Designing a minibinder against a Pseudidiomarina DUF192 protein

The target is a DUF192 domain-containing protein from Pseudidiomarina.

Target sequence: MKQGRFILYHNNHCLWNDVLVMESFPQRLLGMLHQSGIPRQRAYWFPRCSAIHSWGMRFAIDVVGLNKQQQIVAVHRNIQPGRVIHIPAAASVIECEAGYPLPLESWQGFNLQFIQKEVTYG

Starting binder: MYLPRLDNPDERLFASLMRARKRRYSAEHGIPIAEFTGADMSPVFLAAVDDFLVEGPREARRRARQ

The predicted pose of the binder on its target:
Amino acid sequence: MKQGRFILYHNNHCLWNDVLVMESFPQRLLGMLHQSGIPRQRAYWFPRCSAIHSWGMRFAIDVVGLNKQQQIVAVHRNIQPGRVIHIPAAASVIECEAGYPLPLESWQGFNLQFIQKEVTYG
Amino acid sequence: MYLPRLDNPDERLFASLMRARKRRYSAEHGIPIAEFTGADMSPVFLAAVDDFLVEGPREARRRARQ
């Protein structure tokens, strides 16, 4: 599974230091099921995604939609379990636990950069 | 979490498992599928996920033999 961090491109401010990339269908399907919460630095990034649901979740989430240039185009806060959200402008979606402490909404239009963690081979 | 699209065989399999679980839940609780809320969809989804964890690998192995 690909891992890394998301930063604001222009100033390198880190939004999430522990991002998991949900590429395969089983990864995308299973997501955050059976978890009771998510660390503040953890986020789940869903490539090729313009809609999400919170069925089976046990906590609320904050959601960020990114366009093809990885610019923030949508912010949805405090999505309760059992909901469906469509984000037509999004090419990918980031999900994290509700209550993200920084002003995501003021960063709409800003470019995020994903920085992949190095994989260490023996 | 991601809403499945019908782009590949795994997504199509999951969609069929979801349809079956919706019908079963509807019959068991006497609630028309059109009236399901998120409270109905969550157990339906979780059941379909459990079904997929059994059926998904089985389907992948079947295709690999071709």

All structures and binding outcomes here are computed predictions, and none has been measured.

1. What happens with P4->S/E11->S/F45->K in the binder? Loop residue P4 and first-helix E11 touch target F25, while F45, on the second helix, lies against target L29, L33, H53 and W55. Predicted affinity falls sharply, and no reliable bound arrangement emerges. Putting a charge into that largely nonpolar patch is a plausible cause, though both serines may contribute.

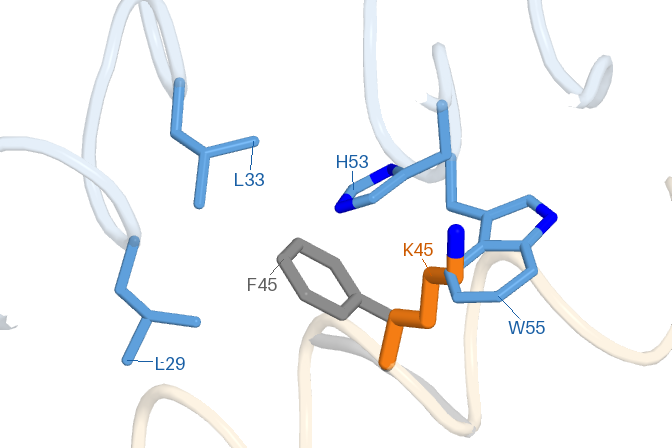
F45->K overlaid on the earlier pose near target L29, L33, H53 and W55, with the old side chain gray, the new one orange and target residues blue. Dashes in these pictures mark polar contacts in a single prediction; some don't hold up in repeat predictions, and the text doesn't count them.

2. How does the binder respond to E11->K/F52->Q? E11 touches target F25, and F52, on the second helix, meets both F25 and L29. Predicted affinity falls, and the binder's placement becomes uncertain. Glutamine probably covers these hydrophobic residues less well than phenylalanine, but the charge reversal at position 11 could also matter.

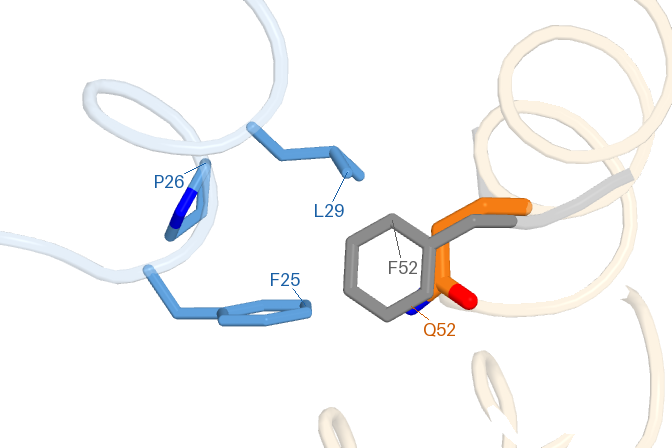
F52->Q beside target F25, P26 and L29.

3. What does M1->P/P4->W do in the N-terminal loop? M1 contacts target G31, L33, H53 and M57, with backbone hydrogen bonds to H53 and E95; P4 touches only target F25. Predicted affinity rises sharply, making this the running best. P1 retains the H53 bond and packing against H53 and M57, W4 spans F25 and W55, and binder Y2 gains a backbone bond to target R28. The broad indole may bridge the target's aromatic rings while proline stiffens the terminus, though their contributions cannot be separated.

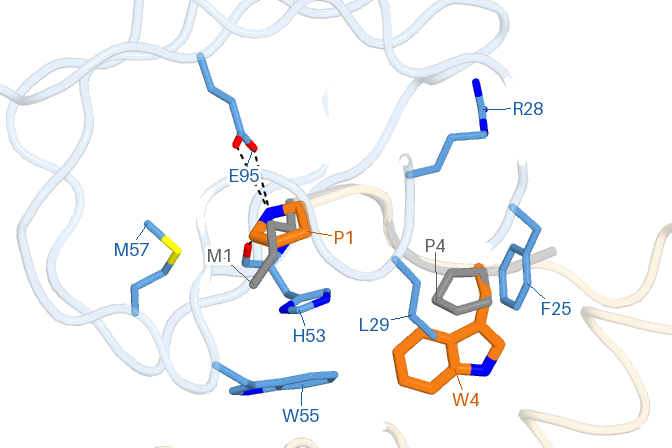
M1->P/P4->W among target F25, R28, L29, H53, W55, M57 and E95.

4. What comes of G56->Y/A60->R, late in the second helix? Neither original residue has a lasting contact with the target. Predicted affinity rises, and both substitutions join the running best. Y56 settles against target P26, R60 makes no stable contact, and binder R5 loses a hydrogen bond to target S50. Aromatic rings pack well on proline, and replacing glycine may steady the helix, although R60 could help indirectly.

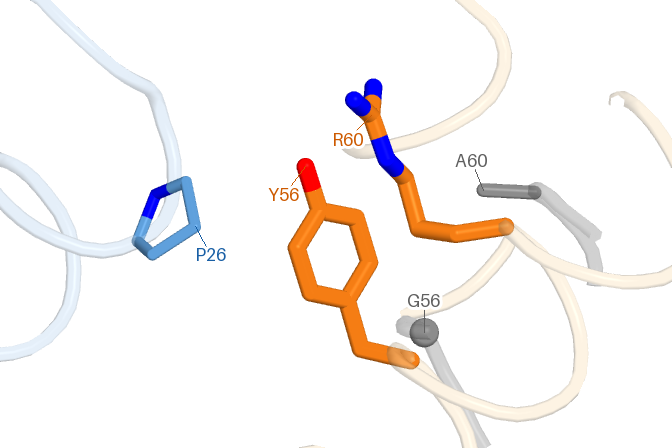
G56->Y/A60->R with target P26.

5. Does H29->N/P43->A make a difference? These binder residues lie in the first and second helices, respectively, and neither engages the target. Predicted affinity is essentially unchanged, so the running best stands. The replacements also stay clear of the target, which probably explains the tolerance.

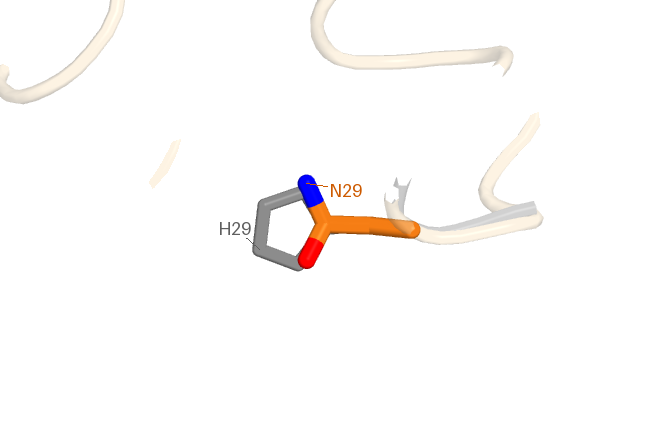
H29->N, with no target residue near enough to draw.

6. How does the N-terminal loop take P1->K/L3->I? In the running best, P1 touches target L30, H53 and M57, and L3 touches target A51, I52, H53 and W55; their backbones bond to H53 and A51, respectively. Predicted affinity drops steeply. Both bonds disappear, I3 moves against target C49, which K1 only grazes, and binder Y2 loses target R28 and F46. The loop seems to have slipped off the target's strand, whether through the new charge, isoleucine's branching near the backbone, or both.

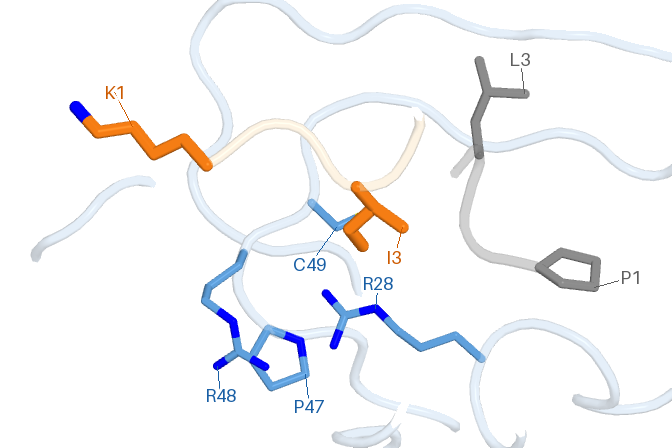
P1->K/L3->I near target R28, P47, R48 and C49, with the old binder overlaid on the new pose.

7. What is the effect of F36->L/P43->A? F36, in the loop between the helices, and P43 both lack steady target contacts. Predicted affinity holds about level, and the pair is set aside. Neither new residue reaches the target. Elsewhere, binder W4 picks up target L29 as V49 loses it, and binder M18 meets target W55, shifts that apparently amount to little.

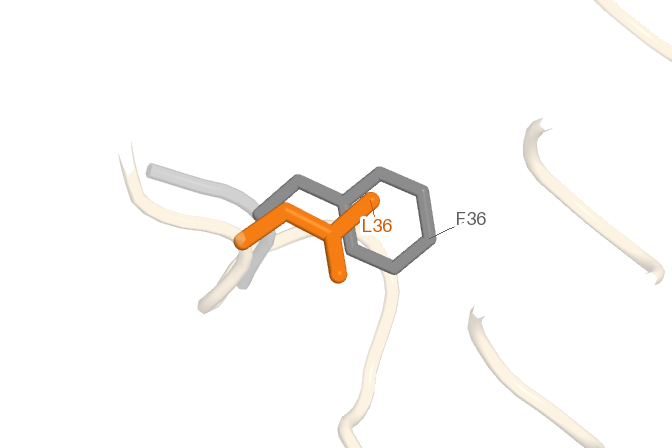
F36->L, with no target residue within drawing range.

8. Where does W4->L/F45->L/Y56->Q lead? W4 rests on target F25, H53 and W55, F45 on target L29, L33, H53 and W55, and Y56 on target P26. There is a large fall in predicted affinity, with no dependable model of the complex. Leucine is still hydrophobic, so ring size and shape may matter, but with three aromatics removed together, no single loss can be blamed.

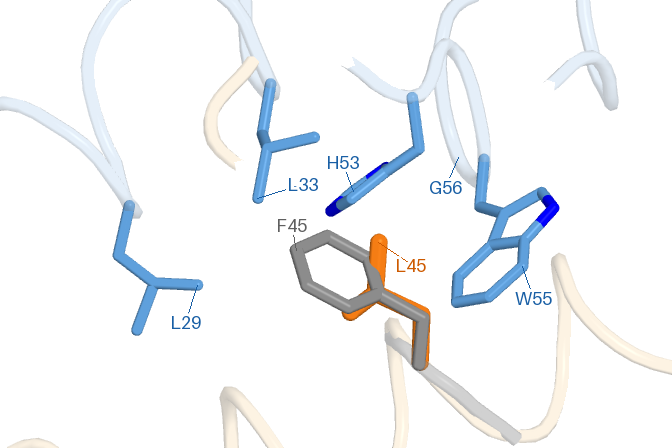
F45->L with target L29, L33, H53, W55 and G56.

9. What follows from Y2->L/L3->W/M41->V? Y2 contacts target F25, R28, F46 and C49 and bonds to the R28 backbone, L3 lies along target A51 to H53 and W55, and second-helix M41 touches W55. Predicted affinity falls a long way. L2 takes over the A51 backbone bond and touches A51, W55 and V84, while W3 merely brushes A51 and H86. V41 still reaches W55, but P1 loses H53 and M57. The loop has shifted by a residue, perhaps because leucine fits the site beside A51 better than bulky tryptophan.

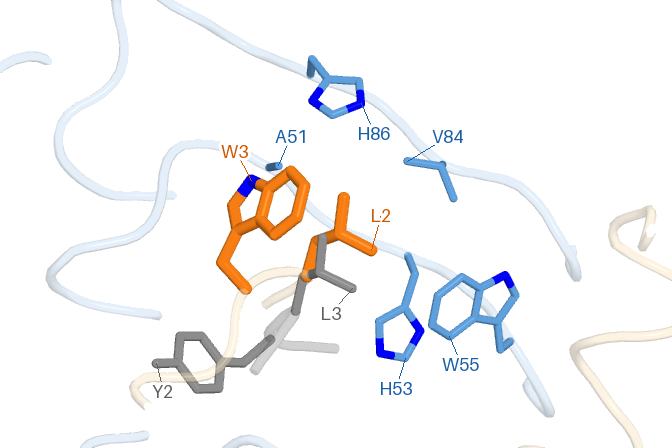
Y2->L/L3->W near target A51, H53, W55, V84 and H86, with the old binder overlaid on the new pose.

10. What about L6->G/F36->L/P43->A? L6, in the N-terminal loop, has no steady target contact, and neither do the other two. Predicted affinity rises, and all three enter the running best. The new residues remain off the interface, but binder P1, M18 and L53 gain contacts with target M32, W55 and L30, respectively, while Y2 loses its R28 backbone bond. Since F36->L/P43->A alone is neutral in trial 7, L6->G appears to make the difference. Glycine's flexibility may let the loop seat more comfortably.

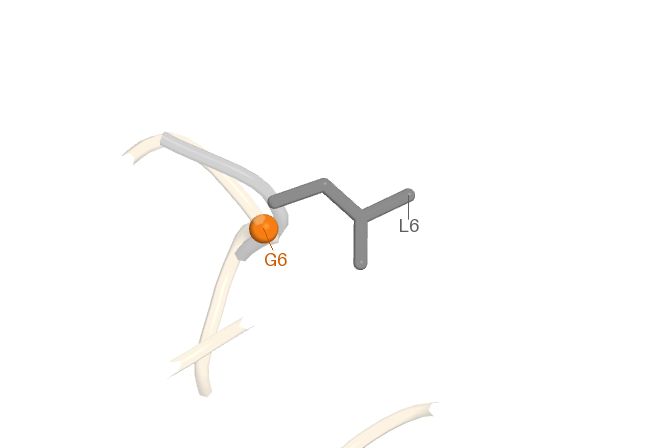
L6->G, with no target residue close enough to show.

11. How does W4->T/S42->I fare? W4 touches target F25, H53 and W55, while second-helix S42 touches W55 and hydrogen-bonds to the backbone of target G56. Predicted affinity declines sharply. T4 has no lasting contact, and I42 keeps W55 but cannot make the side-chain bond. Binder P1 also loses target M32 and F46, and L3 loses I52. Both the missing ring and the missing hydroxyl are plausible causes.

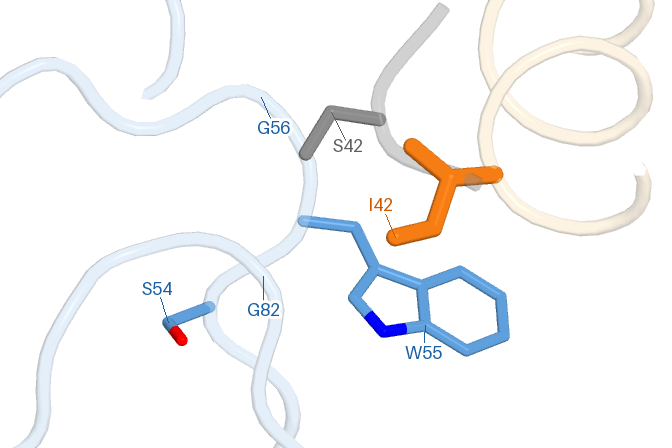
S42->I beside target S54, W55, G56 and G82.

12. What results from L3->V/F14->M? L3 bonds to the target A51 backbone and packs against A51, I52, H53 and W55; F14, on the first helix, covers target F25 and L29. Predicted affinity goes down. M14 retains the same partners, and V3 keeps all but W55. Binder W4 trades W55 for L29, and P1 loses M32 and M57. Valine may be too short to hold the loop against W55, although methionine could also pack less snugly than a ring.

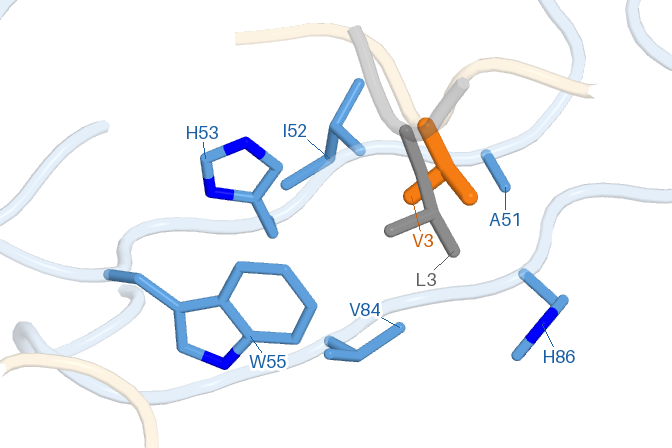
L3->V with target A51, I52, H53, W55, V84 and H86.

13. Which way does P1->R/S42->N move the prediction? P1 now sits against target M32, F46, H53 and M57 and bonds to the H53 backbone; S42 touches target W55 and bonds to G56. Predicted affinity falls. N42 preserves those interactions. R1 keeps H53, touches L29 and adds hydrogen bonds to the W55 backbone and to E95, but gives up M32, F46 and M57. The new polar contacts may not repay the lost nonpolar packing, though asparagine could carry its own cost.

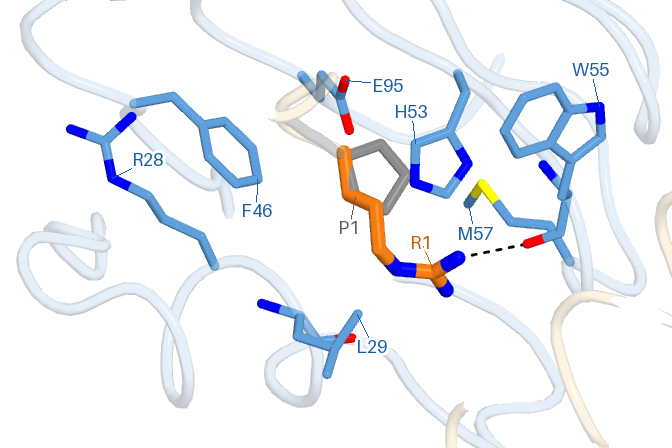
P1->R among target R28, L29, F46, H53, W55, M57 and E95.

14. How do the neighboring substitutions W4->F/R5->E play out? W4 spans target F25, H53 and W55, whereas R5 has no steady partner on the target. Predicted affinity takes a large fall. F4 reaches only F25, E5 makes no stable contact, and binder P1 loses target M57. A single ring seems too small to bridge this site, but the charge reversal may add to the loss.

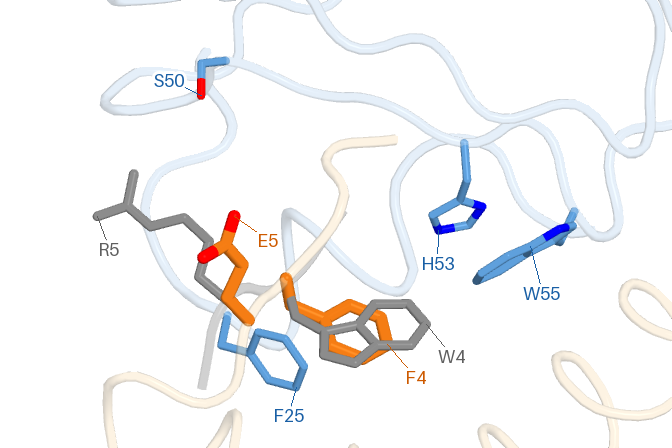
W4->F/R5->E near target F25, S50, H53 and W55.

15. What does P1->K/L46->Q/L53->A bring? P1 contacts target M32, F46, H53 and M57, while L46 and L53, on the binder's second helix, touch target G56 and L30, respectively. Predicted affinity is much lower, and the binder has no convincing placement. Each substitution adds polarity or removes nonpolar bulk at the interface, so all three may contribute.

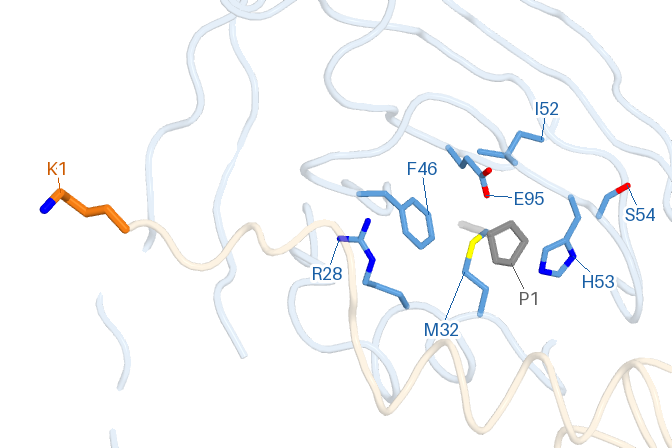
P1->K overlaid on the earlier pose near target R28, M32, F46, I52, H53, S54 and E95.

16. What happens with R5->I/G38->R? R5 has no lasting target contact, and G38, early in the second helix, only skims target W55 and G82. Predicted affinity falls. I5 does not engage the target, while R38 presses against target G82 and R83. Repulsion between the arginines is a likely cost, though losing R5, also replaced in trial 14, may matter too.

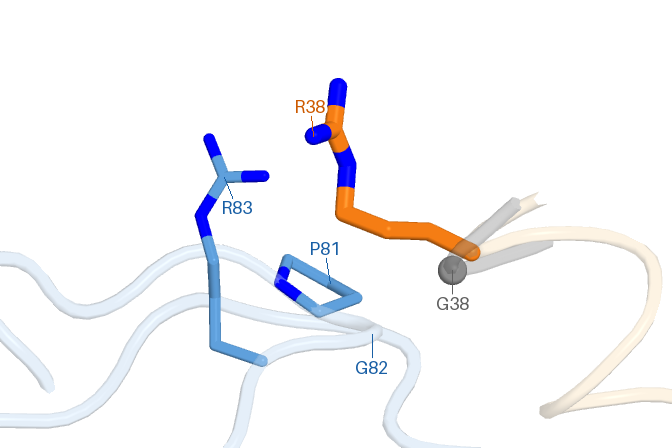
G38->R beside target P81, G82 and R83.

The best design overall comes from trial 10 and carries M1->P/P4->W/L6->G/F36->L/P43->A/G56->Y/A60->R. Its predicted affinity is far above that of the start, and its interface is modelled with confidence.

Final binder: PYLWRGDNPDERLFASLMRARKRRYSAEHGIPIAELTGADMSAVFLAAVDDFLVEYPRERRRRARQ

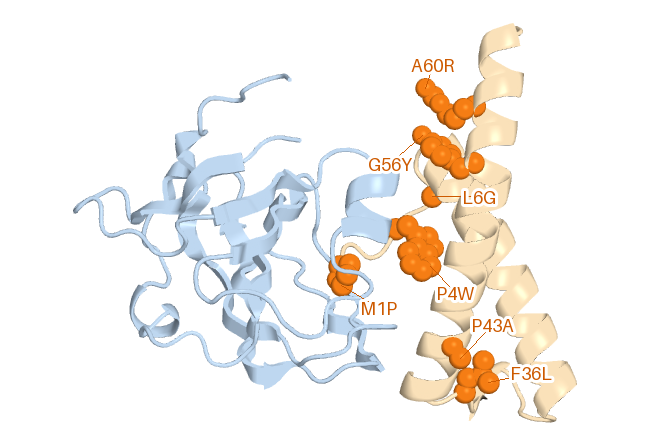
The whole final complex, with the target pale blue, the binder pale orange and side chains that differ from the start as orange spheres.

The predictions favor a binder whose N-terminal loop makes backbone hydrogen bonds to target A51 and H53. They favor proline at binder position 1, tyrosine at 2 against target F25, R28, F46 and C49, leucine at 3 along the strand, and tryptophan at 4 bridging target F25, H53 and W55. Glycine at 6 appears to help indirectly.

On the helices, the favored design keeps binder F14 and F52 over target F25 and L29, and F45 against target L29, L33, H53 and W55. Nonpolar M18, M41, L46, V49 and L53 fill out this surface, the small polar S42 bonds to the target G56 backbone, and binder Y56 extends the interface to target P26.

The predictions argue against lysine or arginine at position 1, replacing L3, shrinking W4, making the hydrophobic face polar, and placing a positive charge beside target R83. Because these substitutions come in combinations, the evidence is firmer for the overall pattern than for any one residue.